The target is the bacterial thiamine biosynthesis protein ThiS: MNAKTIGIILNGSEIHLKSNSLKELIDSLNLSEARFAVEINREIVPKSQIDNYTLNDKDEVEIVIAVGGG

The starting binder is an antibody Fv with heavy and light variable domains: VH: EVQLVQSGAEVKKPGASVKVSCKASGYTSNNYVIHWVRQAPGQGLEWIGGILLFLGYPYYRRKFQGRVTMTADTSTSTVYMELSSLRSEDTAVYYCARSDLTNNVSRHYFDYWGQGTLVTVSS VL: DVQVTQSPSSLSASVGDRVTITCRSSQSLLDSDGDNYLSWYLHKPGKAPQLLIYDASNRASGVPDRFSGSGSGTDFTLTISSLQPEDFATYYCLQSEFLPFTFGQGTKVEIK

Modelled complex:
């Protein structure tokens, strides 16, 4: 498997990824019990698009934890 | 030079709460997790949970769920762990430790550790 | 929870001895990237734990060459090729592939 190494800005900080898959990024953050939203370059990425979303070098990714009941 | 400095030792009675701080310095980003690990007398190391600093999102070992709260103040690079409803078996040295996510967001090994905070719970 | 079992629980050794410590996980720690999420730590009383090995086989910065890690999947080994006076400590492995993260029970290395 040939991982494509890219650099992104994740919540304001530069991070290097071994994969350009948004799904793999989300999975690696272990957010299984959280409700979250993802914006890439200030545009919301709907949940239905996460599995197939390909990140580009220097993408600005924001992950926001949704406020919910307890 | 990365450093994690923890607050001082605490003595508590059963049923009380304790809040331990862990201040990070020497970092250039918030791309890390602060973990909490404890060691009771005569016992091994036990992972309690961690907090994703850049999200402020905590995750806890189930046995502590409901008694532990982890919070982060990114403006001061300080993480707090509060443990409530203390029991004598919570007597331990509590460590904070860092995992750096910059090069692999899945990789959690603890490269820097705080000096430890002794919490004693006695009647 | 993933169980991590170290062997032996303790051992006595002399300076210059070769020491091996094993760590066995109840589930494979090998991720699809080819990385094993297993790390080794040294711990002395009154001091913070110190990282020795990450990703099963990578020596952390500043760790002497006499420390090496090996293994993949479920079976891992820490080797100290020639034990030094400062190596008498308790050693822990940590699995960090699955939440909750779990340590082995520790291996105490004592001077004979």
């Amino acid at each position: 498997m040939n991982a494509k190494t890219i650099g992104i800005i994740l919540n304001g900080s530069e991070i290097h990824l071994k994969s350009n898959s948004l799904k793999e990024l989300i999975d690696s953050l272990n957010l299984s019990e959280a409700r979250f939203a993802v914006e890439i370059n200030r545009e919301i990425v709907p949940k239905s698009q996460i599995d197939n979303y390909t990140l580009n070098d220097k993408d600005e990714v924001e992950i926001v934890i949704a406020v919910g009941g307890g | 030079e990365v450093q994690l400095v923890q607050s001082g030792a605490e003595v508590k009675k059963p049923g009380a709460s304790v809040k331990v701080s862990c201040k990070a310095s020497g970092y250039t980003s918030n791309n890390y997790v602060i973990h909490w690990v404890r060691q009771a007398p005569g016992q091994g190391l036990e992972w309690i949970g961690g907090i994703l600093l850049f999200l402020g999102y905590p995750y806890y070992r189930r046995k502590f769920q409901g008694r532990v709260t982890m919070t982060a103040d990114t403006s001061t690079s300080t993480v707090y762990m509060e443990l409530s409803s203390l029991r004598s078996e919570d007597t331990a040295v509590y460590y904070c430790a860092r995992s750096d996510l910059t090069n692999n967001v899945s990789r959690h090994y603890f490269d820097y550790w705080g000096q430890g905070t002794l919490v004693t719970v006695s009647s | 929870d993933v169980q991590v079992t170290q062997s032996p629980s303790s051992l006595s050794a002399s300076v210059g001895d070769r020491v091996t410590i094993t760590c066995r996980s109840s589930q494979s720690l090998l991720d699809s990237d080819g990385d094993n999420y297993l790390s080794w730590y040294l711990h002395k009383p009154g001091k913070a734990p110190q990282l020795l090995i990450y990703d099963a086989s990578n020596r952390a910065s500043g760790v002497p060459d006499r420390f090496s890690g090996s293994g993949s999947g479920t079976d891992f080994t820490l080797t100290i090729s020639s034990l030094q006076p400062e190596d008498f400590a308790t050693y822990y492995c940590l699995q960090s592939e699955f939440l909750p993260f779990t340590f082995g029970q520790g291996t105490k290395v004592e001077i004979k």

The site on ThiS combines hydrophobic strand residues (Leu10, Ile15, Leu17, Ile63 and Ile65) with helix residues Leu25, Ser28 and Leu29 and loop residues Asn30, Leu31 and Ala34. It also offers polar partners in Asn11, Ser13, His16 and Lys18. The starting binder meets this surface mainly through CDR-H2 and CDR-H3, while the light chain reaches target Lys18 and Asn30.

Binder residues are marked heavy or light and numbered sequentially along each chain. All structures and changes in binding are computed predictions, and none is confirmed by measurement. Each variant is built on and compared with the reference, the best design so far, which is initially the starting binder.

## Heavy L55I

The heavy L55I variant is predicted to bind about as well as the reference. In CDR-H2, leucine lies against target Leu31, Ile63 and Ile65. Isoleucine keeps the isoleucine contacts but loses target Leu31, while heavy Ser106 gains a hydrogen bond to target Ser28. The patch appears to tolerate either branching pattern, and the reference keeps leucine.

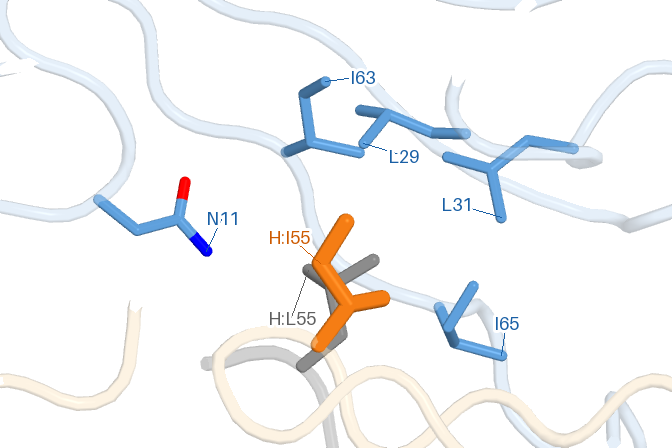
Heavy L55I near target Leu31, Ile63 and Ile65, with the old side chain in gray, the new one in orange and target residues in blue. Throughout, dashed lines are the polar contacts of just the one model drawn; a bond that most other predictions lack is treated as absent in the text.

## Heavy N104S

With heavy N104S in CDR-H3, predicted affinity holds steady. Asparagine only grazes target His16 and Lys18, and the shorter serine retains just the slight contact with His16. There seems to be little side-chain interaction to lose, and the swap is not kept.

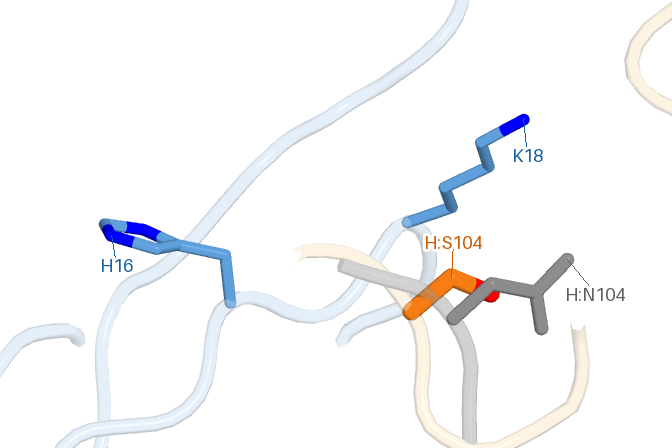
Heavy N104S beside target His16 and Lys18.

## Light D35E

Light D35E gives predicted affinity on a par with the reference. The CDR-L1 aspartate forms a salt bridge with target Lys18, whereas the longer glutamate finds no lasting partner. Heavy Arg107 also ceases to sit near that lysine, so relief of charge repulsion may offset the lost bridge. The reference is unchanged.

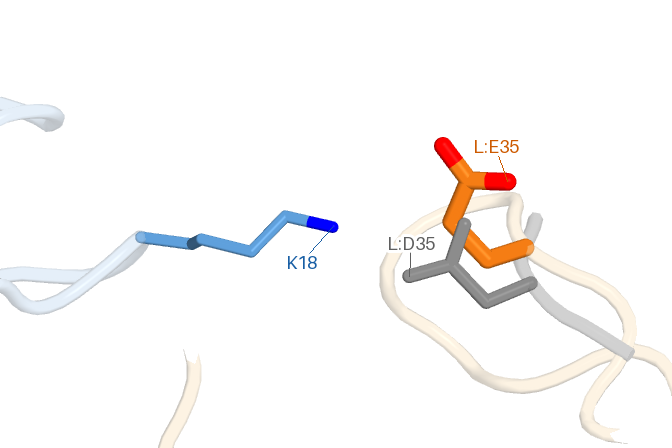
Light D35E beside target Lys18.

## Heavy L101I and N103G

For heavy L101I with N103G, the computed binding verdict is steady. Both CDR-H3 positions touch the target only lightly: position 101 keeps target Ile15 and loses Leu29, while position 103 keeps target His16 and loses Lys18.

Elsewhere, target Lys18 gains a salt bridge with light Asp31 and is no longer close to heavy Arg107, but heavy Leu55 comes away from target Leu31 and Ile65. Better electrostatics may balance poorer packing. Neither swap is carried forward.

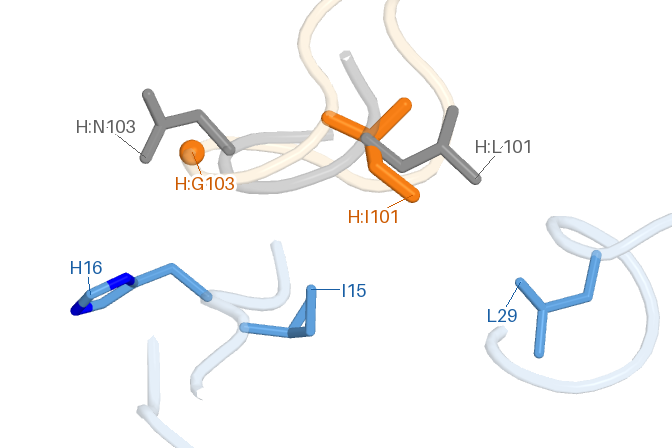
Heavy L101I and N103G with target Ile15, His16 and Leu29.

## Heavy N31L

After heavy N31L, the modelled interface is plausibly more stable. The CDR-H1 asparagine merely brushes target Leu10, Ser13, Glu14 and Ile15, while leucine settles against Ser13 and Ile15. A nonpolar side chain of similar size probably covers this strand surface without the cost of stripping water from an amide. The swap is made alone, so the gain can be assigned to it, and this variant becomes the reference.

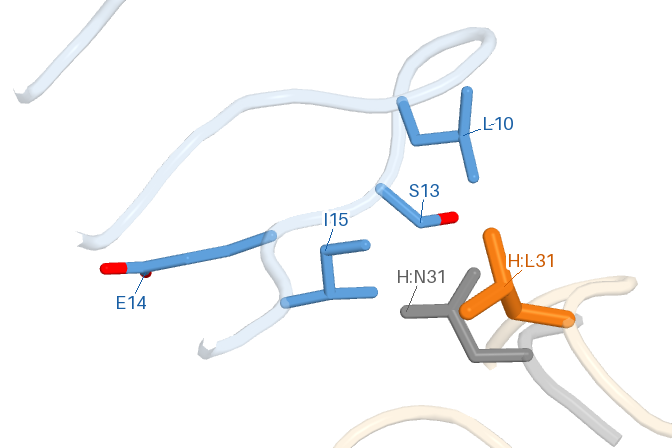
Heavy N31L with target Leu10, Ser13, Glu14 and Ile15.

## Heavy F54E and light D35T

The variant combining heavy F54E and light D35T is a weaker predicted binder than the reference. Heavy Phe54 in CDR-H2 rests on target Leu10, Asn11 and Leu29, and glutamate holds none of them. Light Thr35 gives up the salt bridge to target Lys18. Heavy Leu31 also loses target Ser13, and heavy Leu55 loses target Leu31 and Ile65, although heavy Thr102 picks up target Ile15.

A charge probably suits the largely nonpolar patch poorly, but the effects of the swaps cannot be separated. Both are dropped.

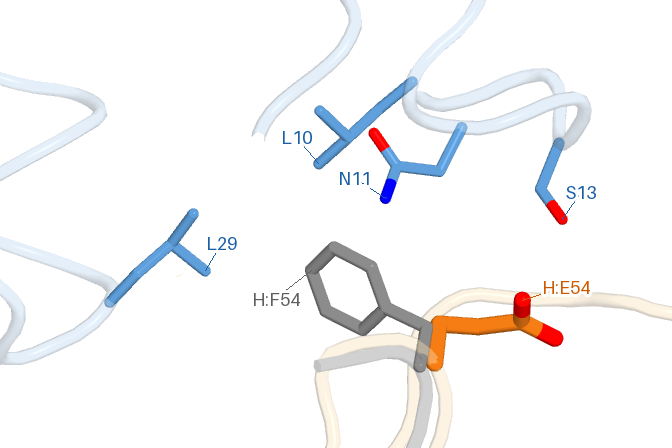
Heavy F54E with target Leu10, Asn11, Ser13 and Leu29.

## Heavy Y57K

When the binder carries heavy Y57K, its predicted affinity falls. The CDR-H2 tyrosine covers target Leu31, Ala34 and Ile65. Lysine keeps the first two but misses Ile65, and light Leu99 loses its contact with target Asn30. A narrow, charged side chain is likely a poor substitute for a broad ring here, so tyrosine stays.

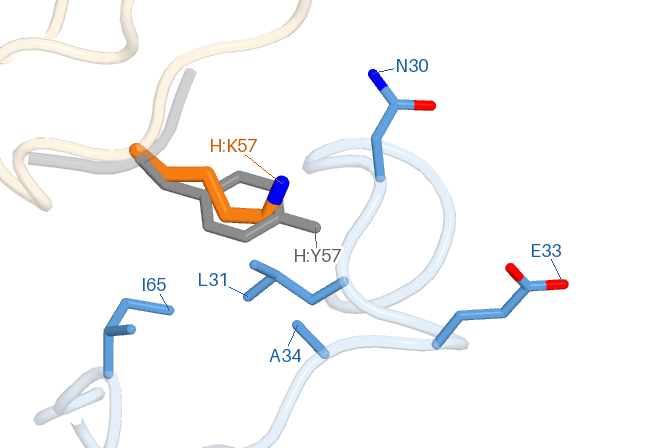
Heavy Y57K with target Asn30, Leu31, Ala34 and Ile65.

## Heavy V105I

Heavy V105I results in parity of predicted affinity. In the reference, this CDR-H3 valine contacts target Leu17 and Leu25, and isoleucine extends the contact to Ile15 and Leu29. The wider packing brings no clear benefit, for reasons the contacts do not reveal. The swap is not adopted.

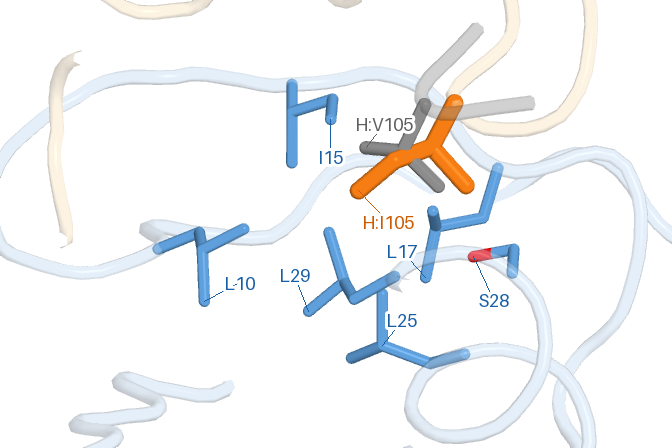
Heavy V105I among target Ile15, Leu17, Leu25 and Leu29.

## Heavy F54L and T102K

The verdict on heavy F54L with T102K is that predicted binding worsens. Leucine at position 54 keeps target Leu10 and Asn11 but loses Leu29. Lysine at position 102 in CDR-H3 preserves the backbone hydrogen bond with target His16, while heavy Val105 loses target Leu25.

Either the missing ring or the added positive charge could be responsible. Both variants that replace heavy Phe54 fare worse, which suggests a preference for the ring without isolating it. The reference stands.

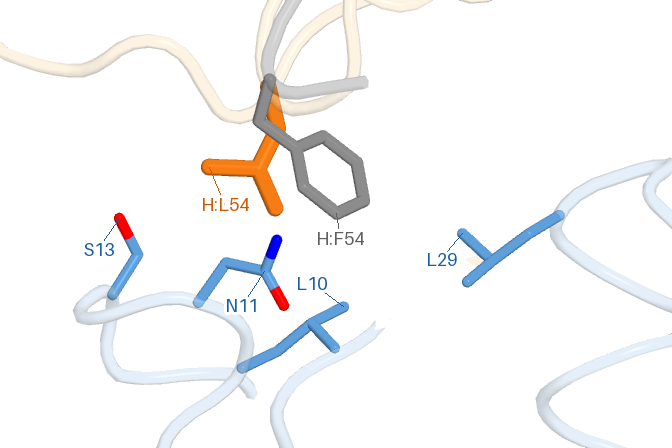
Heavy F54L with target Leu10, Asn11, Ser13 and Leu29.

## Heavy T102V and V105P

Heavy T102V and V105P together give a plausibly more stable interface in the model. Valine at position 102 loses the backbone hydrogen bond with target His16 and only skims Glu14, Ile15 and His16. Proline at position 105 keeps target Leu17 and trades Leu25 for Ile15. Heavy Leu52 now meets target Leu31, heavy Leu101 meets target Leu29, and light Asp31 forms a salt bridge with target Lys18.

Proline restricts the backbone and may hold CDR-H3 in a favorable shape, though neither swap is tested alone. The pair enters the new reference.

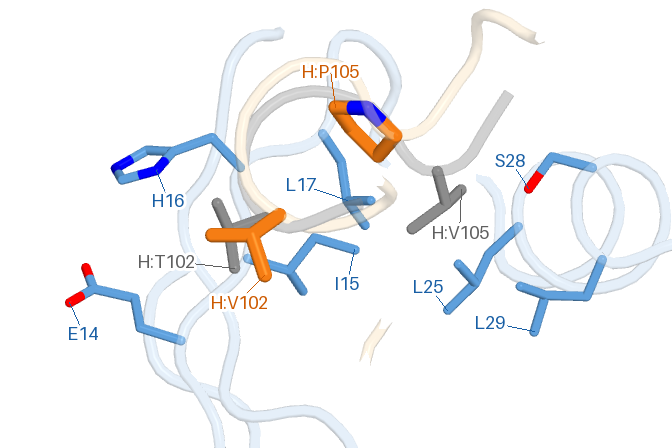
Heavy T102V and V105P with target Glu14, Ile15, His16, Leu17 and Leu25.

## Heavy G56S

Set against the reference, the heavy G56S variant is predicted to be an equivalent binder. Neither glycine nor serine at this CDR-H2 position makes a persistent target contact. Target Lys18 loses its salt bridge with light Asp31 and a hydrogen bond with light Tyr37, while light Asp33 is no longer near the like charge of target Glu24. These indirect changes may cancel, and glycine is retained.

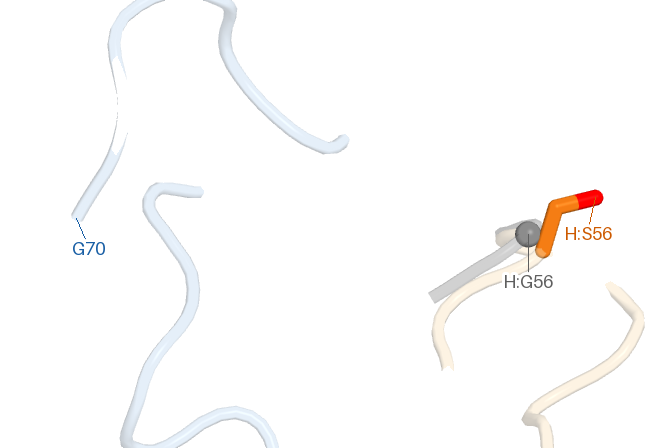
Heavy G56S with target Gly70.

## Heavy L53T and V102T

With heavy L53T and V102T, predicted affinity rises. Position 53 in CDR-H2 has no stable target contact as either leucine or threonine. Returning threonine to position 102 replaces glancing contacts with the backbone hydrogen bond to target His16. Heavy Asn30 also gains a hydrogen bond to target Ser13, while heavy Phe54 loses target Leu29, so that particular contact seems dispensable.

The restored backbone pairing is a plausible contributor, but an indirect effect of heavy Thr53 is also possible. Both swaps are carried forward.

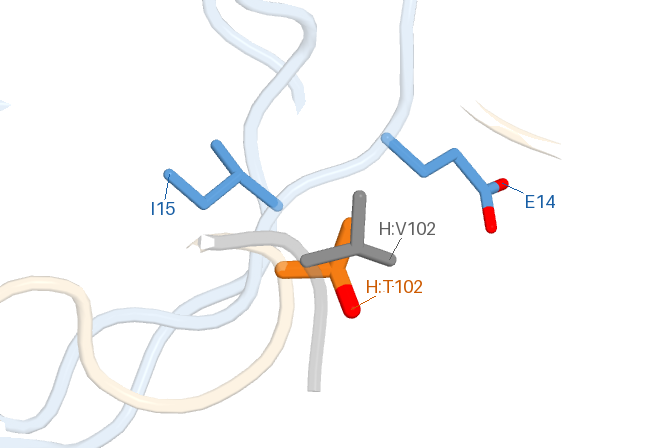
Heavy V102T beside target Glu14 and Ile15.

## Light Y37D and L99Y

Light Y37D with L99Y leaves predicted affinity about level. In CDR-L1, aspartate loses the tyrosine's faint contact with target Lys18 and forms no salt bridge in its place. In CDR-L3, tyrosine lies against target Asn30 as leucine does.

Heavy Tyr59 loses target Asn30, and heavy Asn104 loses a backbone hydrogen bond with target His16. Separation of light Asp33 from target Glu24 may compensate. Neither swap is kept.

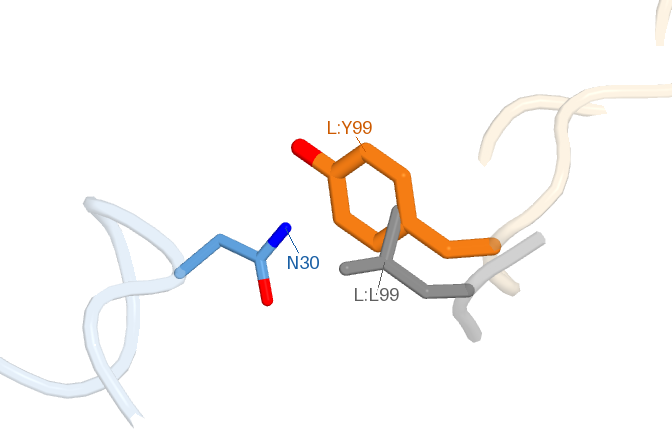
Light L99Y beside target Asn30.

## Heavy Y57F

For heavy Y57F, the computed verdict is essentially unchanged binding. Phenylalanine covers target Leu31, Ala34 and Ile65 as tyrosine does, but lacks the hydrogen bond that tyrosine makes to the Ala34 backbone in the current reference. Taken with heavy Y57K, this suggests that the ring matters more than its hydroxyl. The reference keeps tyrosine.

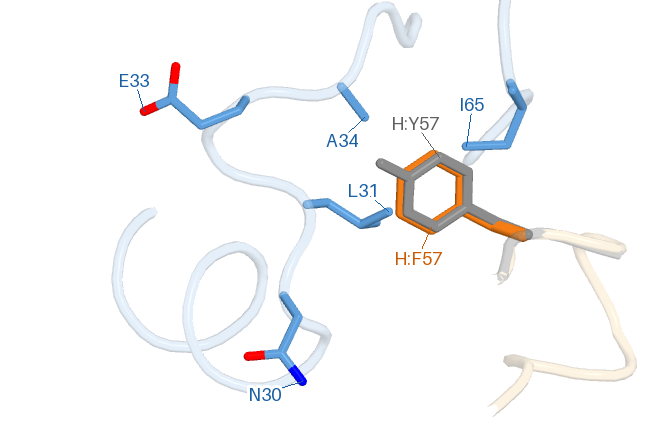
Heavy Y57F with target Leu31, Ala34 and Ile65.

## Heavy L55M and P105M

After heavy L55M and P105M, the interface is predicted to be far less stable. Methionine at position 55 retains the contacts with target Leu31, Ile63 and Ile65. At position 105, it keeps target Ile15 but exchanges Leu17 and Ser28 for Leu29. Neighboring heavy Asn104 loses both its backbone hydrogen bond with target His16 and its packing against Lys18.

The disruption centers on CDR-H3, suggesting that a long, flexible residue at position 105 unsettles the loop, although a cost from L55M cannot be excluded. Both swaps are rejected.

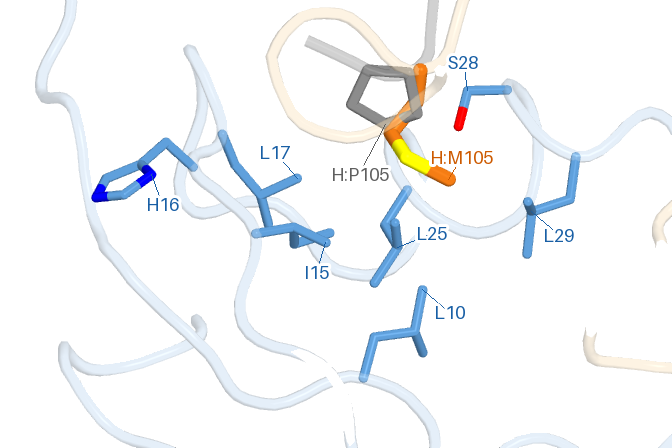
Heavy P105M with target Ile15, His16, Leu17, Ser28 and Leu29.

## The resulting design

The best design overall is the reference reached with heavy L53T and V102T: VH: EVQLVQSGAEVKKPGASVKVSCKASGYTSNLYVIHWVRQAPGQGLEWIGGILTFLGYPYYRRKFQGRVTMTADTSTSTVYMELSSLRSEDTAVYYCARSDLTNNPSRHYFDYWGQGTLVTVSS VL: DVQVTQSPSSLSASVGDRVTITCRSSQSLLDSDGDNYLSWYLHKPGKAPQLLIYDASNRASGVPDRFSGSGSGTDFTLTISSLQPEDFATYYCLQSEFLPFTFGQGTKVEIK

It differs from the start by heavy N31L, L53T and V105P. It is predicted to bind far better, and its interface is modelled with confidence.

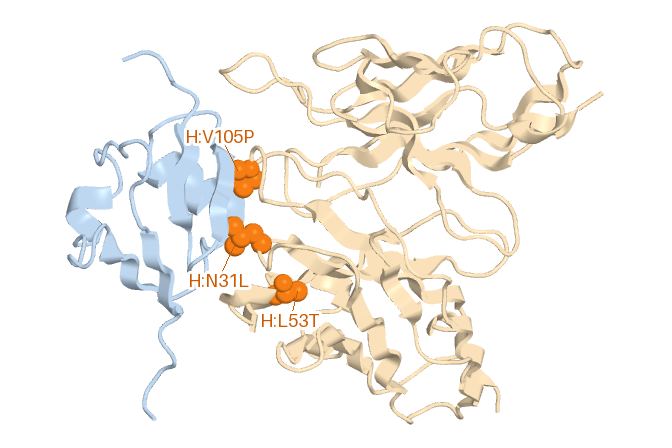
The whole final complex, with the target in pale blue, the binder in pale orange and side chains that differ from the start as orange spheres.

## What ThiS asks of a binder

The predictions favor nonpolar coverage by the heavy chain. Leucine at heavy position 31, against target Leu10, Ser13 and Ile15, has the most direct support. Heavy position 57 favors an aromatic ring over target Leu31, Ala34 and Ile65, with the hydroxyl optional. Heavy position 55 accepts leucine or isoleucine against target Ile63 and Ile65, and phenylalanine is the safest choice at heavy position 54, over target Leu10 and Asn11.

In CDR-H3, the favored arrangement pairs the backbones of heavy Thr102 and Asn104 with target His16 and places a compact residue at heavy position 105 against target Leu17. Proline there and threonine at heavy position 53 both belong to the best design, though each is supported only by a paired swap. The light chain contributes Asp35 opposite target Lys18 and Leu99 against target Asn30, and swaps confined to that chain make little predicted difference.

The predictions argue against lysine at heavy position 57. With less certainty, because the swaps come in pairs, they also argue against removing the ring at heavy position 54, placing lysine at heavy position 102 or placing methionine at heavy position 105.